Mutating a minibinder against an L1 RRM domain-containing protein

The target is the L1 transposable element RRM domain-containing protein from Laurasiatheria.

Target sequence: MEDGNIELLQAEEEREARLKRNEETLRELSDTIRRCNVRIIGIPEGEEKEKGAESLFKEIMAENFPNLVREMDLQVTEANRSPNFINARRPTPWPIAVKLAKVNDKEKILRTARQKKLTYKGTPIRLS

Starting binder: SPSPEERLRNFIMRQMLAAAIRPLLRFTRFLRRLPESPESERLDALNDRMLAGLKRMVRAFVASQ

Modelled complex:
Amino acid sequence: MEDGNIELLQAEEEREARLKRNEETLRELSDTIRRCNVRIIGIPEGEEKEKGAESLFKEIMAENFPNLVREMDLQVTEANRSPNFINARRPTPWPIAVKLAKVNDKEKILRTARQKKLTYKGTPIRLS
Amino acid sequence: SPSPEERLRNFIMRQMLAAAIRPLLRFTRFLRRLPESPESERLDALNDRMLAGLKRMVRAFVASQ
Repeated sequence: MEDGNIELLQAEEEREARLKRNEETLRELSDTIRRCNVRIIGIPEGEEKEKGAESLFKEIMAENFPNLVREMDLQVTEANRSPNFINARRPTPWPIAVKLAKVNDKEKILRTARQKKLTYKGTPIRLS
Repeated sequence: SPSPEERLRNFIMRQMLAAAIRPLLRFTRFLRRLPESPESERLDALNDRMLAGLKRMVRAFVASQ
């Protein structure tokens, strides 16, 4: 009787652990779907047309984080102006999405970006 | 560079995968509130299969980017 109760408690604990792990996995998948993109907010529409969004991003990095840029080999796989349907009513330009080859580069850039106000040619911008 | 059609397909796929997260999370949380029973075991198995399928789709999506 006591052995049967112990087995039931262990089974309940194992089920709880599996379901909790499933929740954690779902959160990780959500992060993965969003991974590797840095969003540049505040760049006027059309600014990327002359040199491309990738070159624009590299200029921003060089202007704001010259030491970090020298230490990092930033590999950009894609860069485009992208829609922001969630905030369609705001007056700001559409964000530029920059896809990085390495998730760690994204994290390093965003951590550093939180430490100061960022600019492009003197105009305030944000990274997220 | 991706064509306009490829960009739309990627956007839609990303939205669809993201939209699947919340209902599956709600389902998982609902299961944690159920007492263990033969019925809950069947629902647990369904939850595991749905999660495995979503994992495969997300991994395929990421690899295609």

Every structure and binding effect described here is a computational prediction, not a measurement.

Step 1. L31F/K55I. The binder's Leu31, in helix 1, packs against target Leu19 and hydrogen-bonds through its backbone to target Arg15; Lys55, in helix 2, lies against target Thr25 and Leu29. In silico, affinity declines sharply relative to the incumbent, the starting design. No reliable pose emerges, so contacts cannot explain the loss.

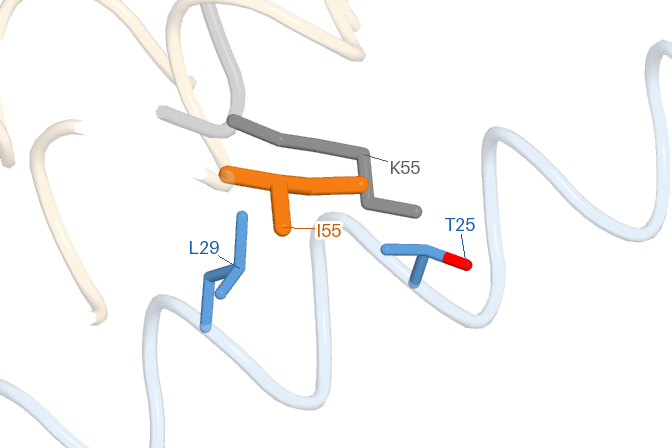
K55I beside target Thr25 and Leu29, with the old side chain gray, the new one orange and target residues blue. These views use one predicted model apiece and draw its polar contacts as dashes; the text follows the consensus of the predictions, so the two can differ.

Step 2. L51Y/V62Y. In helix 2, Leu51 sits against target Asn22, Thr25 and Leu26, while Val62 grazes Thr32. Predicted affinity decreases greatly. The binder cannot be placed with confidence; tyrosine may be too bulky for position 51.

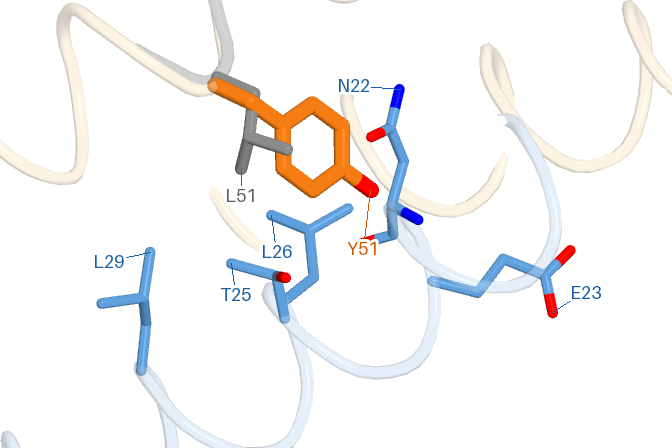
L51Y, overlaid on the earlier pose, near target Asn22, Thr25 and Leu26.

Step 3. L24K/R32I. In helix 1, Leu24 touches target Leu26, and Arg32 contacts target Leu19 while forming salt bridges with Glu16 and Glu23. The modelled binder holds the target far less firmly. Its pose is uncertain. Putting a charge against leucine or removing the salt bridges could each be costly.

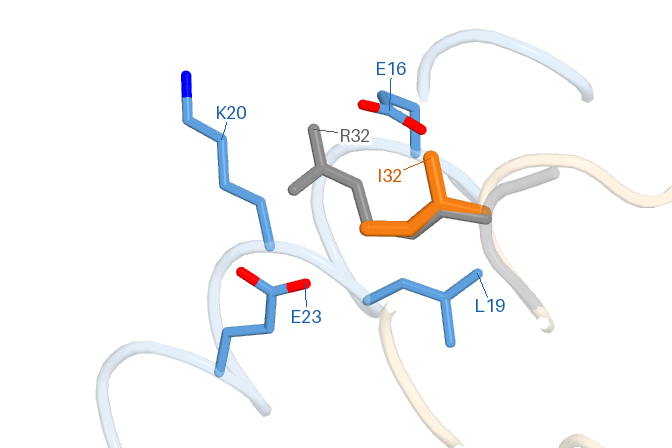
R32I, overlaid on the earlier pose, near target Glu16, Leu19 and Glu23.

Step 4. F11M/L31D. Phe11, in helix 1, has no stable target contact; Leu31 meets target Arg15 and Leu19. Computed affinity falls below the incumbent's. Met11 stays unengaged, and Asp31 trades the Leu19 contact for a salt bridge to Arg15. Binder Thr28 also leaves Leu19, suggesting that the charge pair does not repay the lost packing.

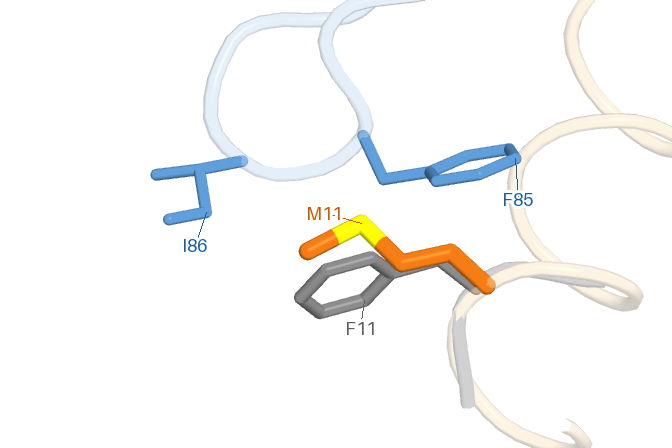
F11M with target Phe85 and Ile86.

Step 5. L31M/L51N. Leu31 covers target Leu19, and Leu51 spans target Asn22, Thr25 and Leu26. Predicted affinity drops steeply. Met31 preserves the old contacts, but both Asn51 and binder Lys55 lose target Thr25. A shorter, polar side chain probably fills this patch poorly.

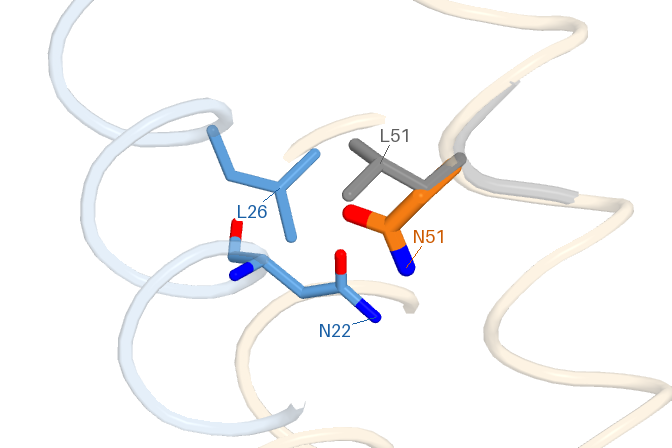
L51N with target Asn22 and Leu26.

Step 6. R14K/L31F. Arg14, in helix 1, rests on target Ile33 and hydrogen-bonds to its backbone; Leu31 meets target Arg15 and Leu19. The binder is expected to hold much less firmly. No dependable pose results, as in step 1, which casts suspicion on the shared L31F without isolating it.

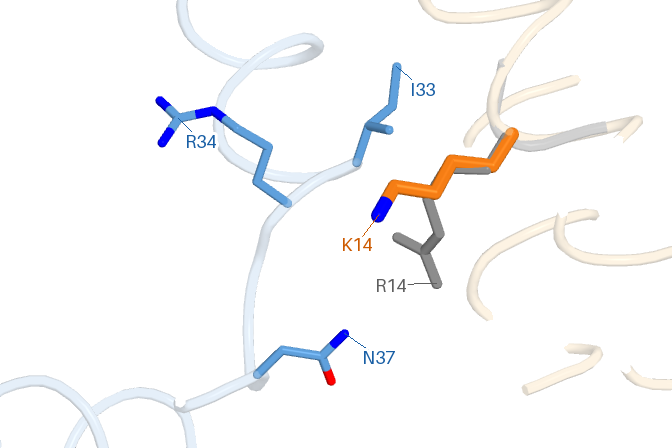
R14K, overlaid on the earlier pose, near target Ile33, Arg34 and Asn37.

Step 7. R7A/D44E. Arg7, in helix 1, hydrogen-bonds to target Asn80; Asp44, in helix 2, forms a salt bridge with target Arg15. In silico, affinity declines. Glu44 pairs with both Arg15 and Arg18 of the target, while Ala7 has no steady partner. The lost hydrogen bond, or glutamate's extra flexibility, may outweigh the added bridge.

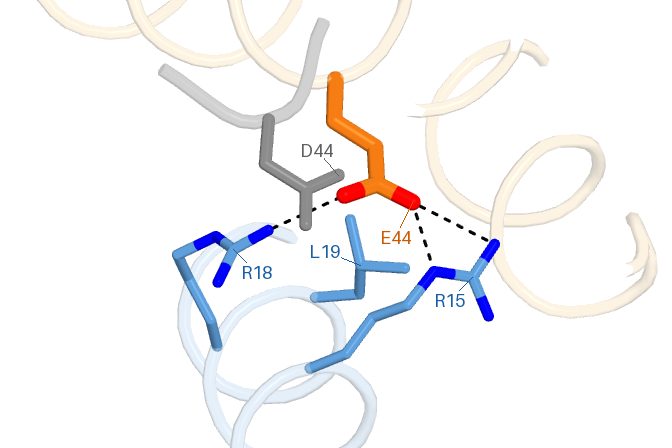
D44E with target Arg15, Arg18 and Leu19.

Step 8. L24F/V58H. Leu24 touches target Leu26, and Val58, in helix 2, nestles among target Leu29, Thr32 and Ile33. Predicted affinity decreases. Phe24 keeps its partner, but His58 loses Ile33 and binder Lys55 loses Leu29. Histidine may be too polar for this largely hydrophobic surface.

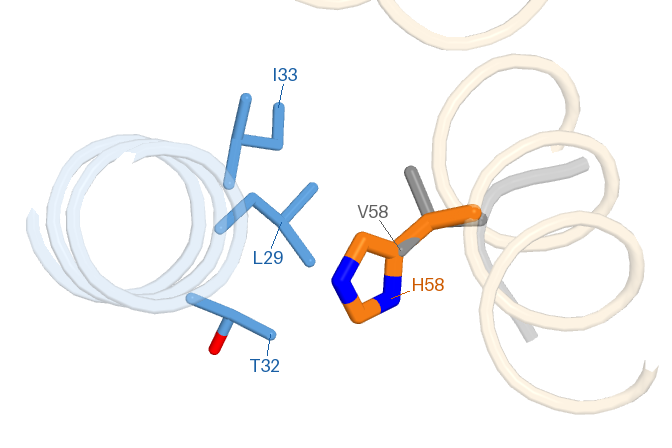
V58H with target Leu29, Thr32 and Ile33.

Step 9. R7K/L31Q. Arg7 bonds to target Asn80, and Leu31 meets target Arg15 and Leu19. The modelled binder holds less firmly. Gln31 retains both contacts, but Lys7 has no lasting one, and binder Glu36 comes off Arg15. As in step 7, losing the Asn80 bond may contribute.

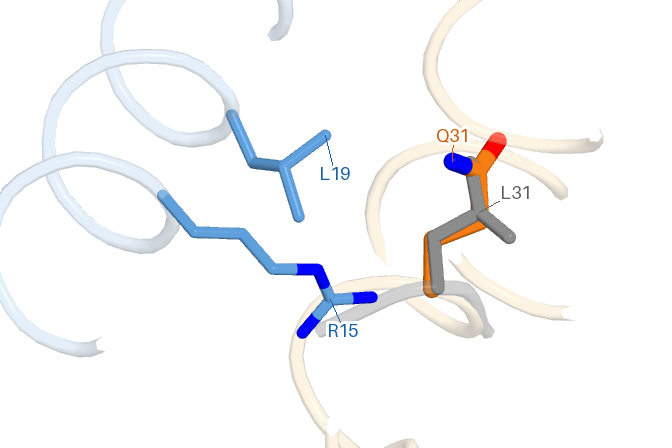
L31Q with target Arg15 and Leu19.

Step 10. L17I/V62R. Leu17, in helix 1, leans on target Ile33; Val62 only brushes target Thr32. Computed affinity is on par with the incumbent, which stays. Ile17 keeps Ile33, binder Phe61 joins it there, and Arg62 settles against Thr32. These added contacts bring no evident benefit.

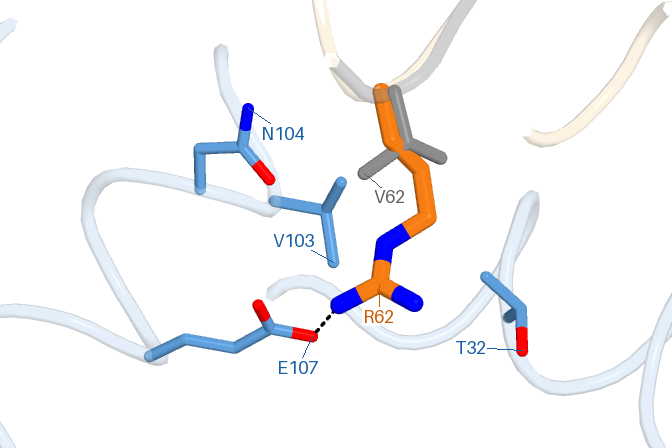
V62R with target Thr32, Val103, Asn104 and Glu107.

Step 11. F11N/D44N. Phe11 lacks a steady partner, whereas Asp44 pairs with target Arg15. Predicted affinity falls. The pose shifts, Asn11 grazes target Thr77, and Asn44 moves to target Leu19. Losing the salt bridge is a plausible cause, though step 7 shows that keeping it is no guarantee.

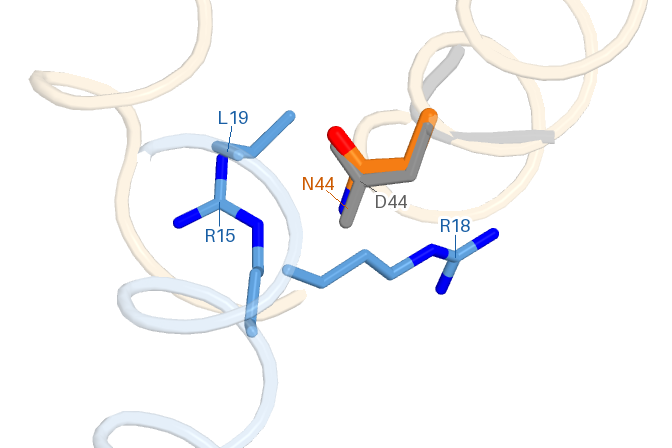
D44N with target Arg15, Arg18 and Leu19.

Step 12. P2Q/N47M. Pro2, in the opening loop, touches target Glu78; Asn47, in helix 2, hydrogen-bonds to target Asn22. The binder is predicted to hold about as firmly, and the incumbent stays. Both new residues merely skim the target, and binder Asp48 also loses its bond to Asn22, so these bonds may matter little.

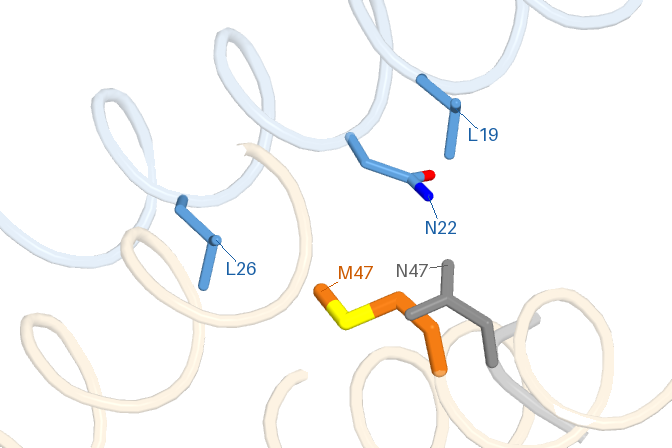
N47M with target Leu19, Asn22 and Leu26.

Step 13. L24V/V58M. Leu24 contacts target Leu26; Val58 contacts target Leu29, Thr32 and Ile33. In silico, affinity roughly matches the incumbent's, and neither mutation is kept. Both replacements retain those partners while nearby contacts rearrange. The two sites appear to tolerate other nonpolar, nonaromatic side chains.

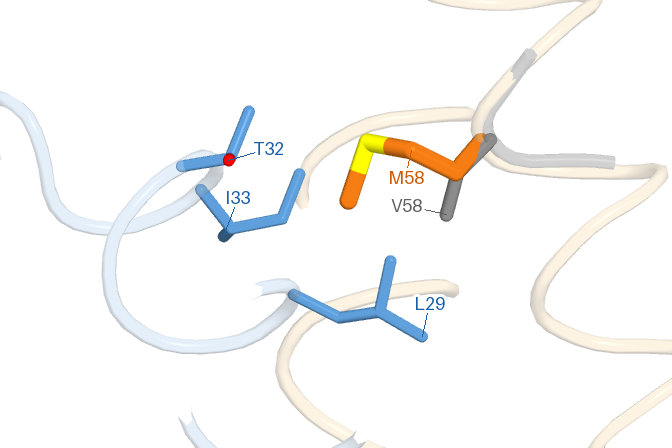
V58M with target Leu29, Thr32 and Ile33.

Step 14. F11M/R29N. Phe11 is unengaged; Arg29, in helix 1, pairs with target Glu23 but lies near target Arg27. Predicted affinity is about maintained, leaving the incumbent in place. Met11 finds no stable partner, and Asn29 scarcely reaches Glu23. Lost attraction and relieved repulsion may cancel. The apparent tolerance of F11M also points to L31D as the liability in step 4.

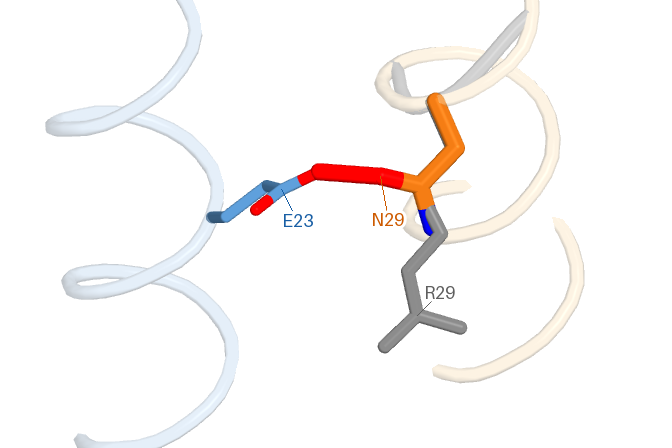
R29N with target Glu23.

Step 15. L8R/R14E. Leu8, in helix 1, has no consistent contact; Arg14 rests on target Ile33 and bonds to its backbone. The modelled binder holds more firmly and becomes the incumbent. Glu14 still touches Ile33, hydrogen-bonds to target Asn37 and forms a salt bridge with target Lys99. Arg8 grazes target Glu78, binder Arg7 and Phe11 now lie against it, and Phe11 also reaches target Ala79. An acid probably suits the neighborhood of Lys99 better, although neither mutation is tested alone.

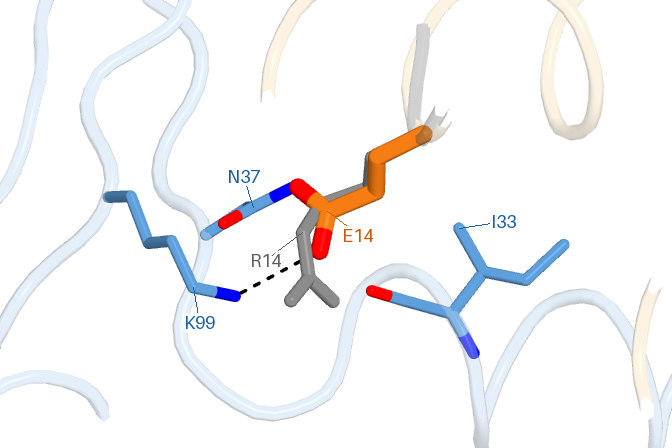
R14E with target Ile33, Asn37 and Lys99.

Step 16. A18Q/S40T. Ala18, in helix 1, sits against target Arg34; Ser40, in helix 2, brushes target Arg15. Computed affinity declines relative to the new incumbent. Gln18 adds hydrogen bonds to target Ser30 and contact with Ile33, Thr40 changes little, and binder Leu54 loses target Leu29. The contacts do not clearly explain the decline, though the larger glutamine may disturb neighboring packing.

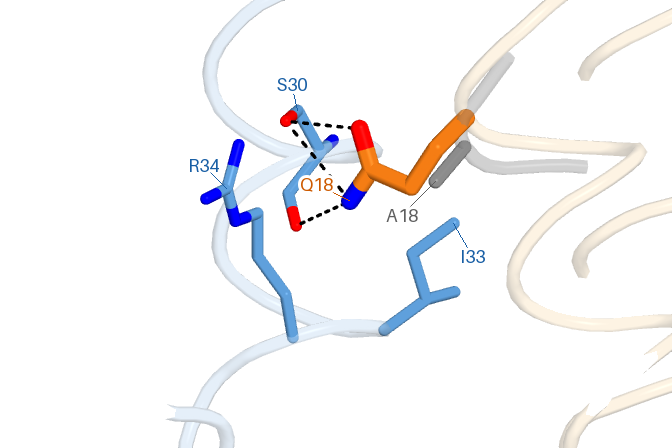
A18Q with target Ser30, Ile33 and Arg34.

Step 17. A19F/L25M. In helix 1, Ala19 touches target Phe85, and Leu25 touches target Glu23 and Leu26. Predicted affinity increases, and both mutations enter the incumbent. Phe19 spreads across the target's loop residues Phe85, Ile86 and Trp94, while Met25 keeps its partners and adds target Arg27. Greater burial of nonpolar surface is the likely reason, and either mutation may contribute.

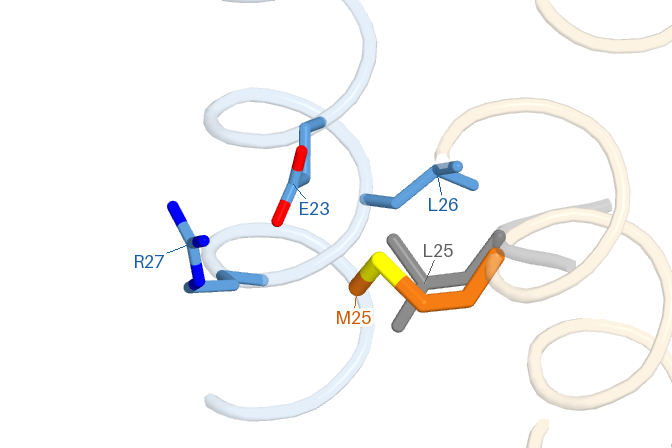
L25M with target Glu23, Leu26 and Arg27.

The best design carries L8R/R14E/A19F/L25M. It has a confidently modelled interface and is predicted to bind far better than the start.

Final binder: SPSPEERRRNFIMEQMLAFAIRPLMRFTRFLRRLPESPESERLDALNDRMLAGLKRMVRAFVASQ

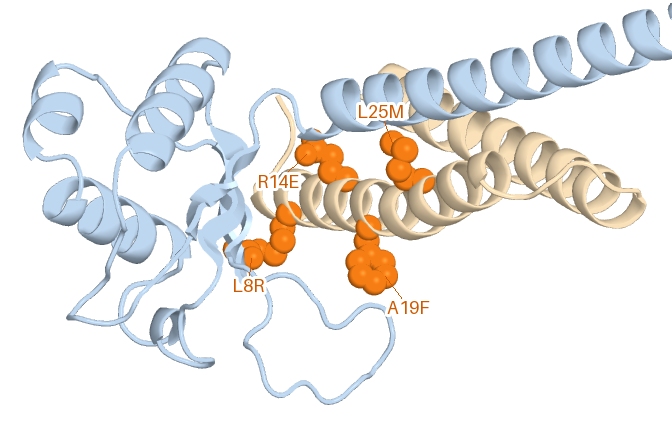
The final complex, with the target pale blue, the binder pale orange and side chains that differ from the start as orange spheres.

The predictions favor a nonpolar face along the target helix from Leu19 to Ile33: leucines at binder positions 31 and 51, and aliphatic residues or methionine at 24, 25 and 58. Around it they favor matched charges, with binder Arg32 facing target Glu16 and Glu23, Asp44 facing Arg15, Glu14 facing Lys99, and Arg8 facing Glu78, a salt bridge in the final model. Aromatic side chains extend that interface, with binder Phe19 on the target's Phe85, Ile86 and Trp94, and binder Phe11 on the target strands around Ala79 and Val98.

Because the mutations come in pairs, advice on single positions is inferred. The predictions disfavor phenylalanine or polar residues at binder position 31, tyrosine or asparagine at 51, lysine at 24, histidine at 58, glutamine at 18, and removal of the charges at 32 and 44. Extra polar contacts do not reliably improve predicted binding, particularly when hydrophobic packing is lost with them.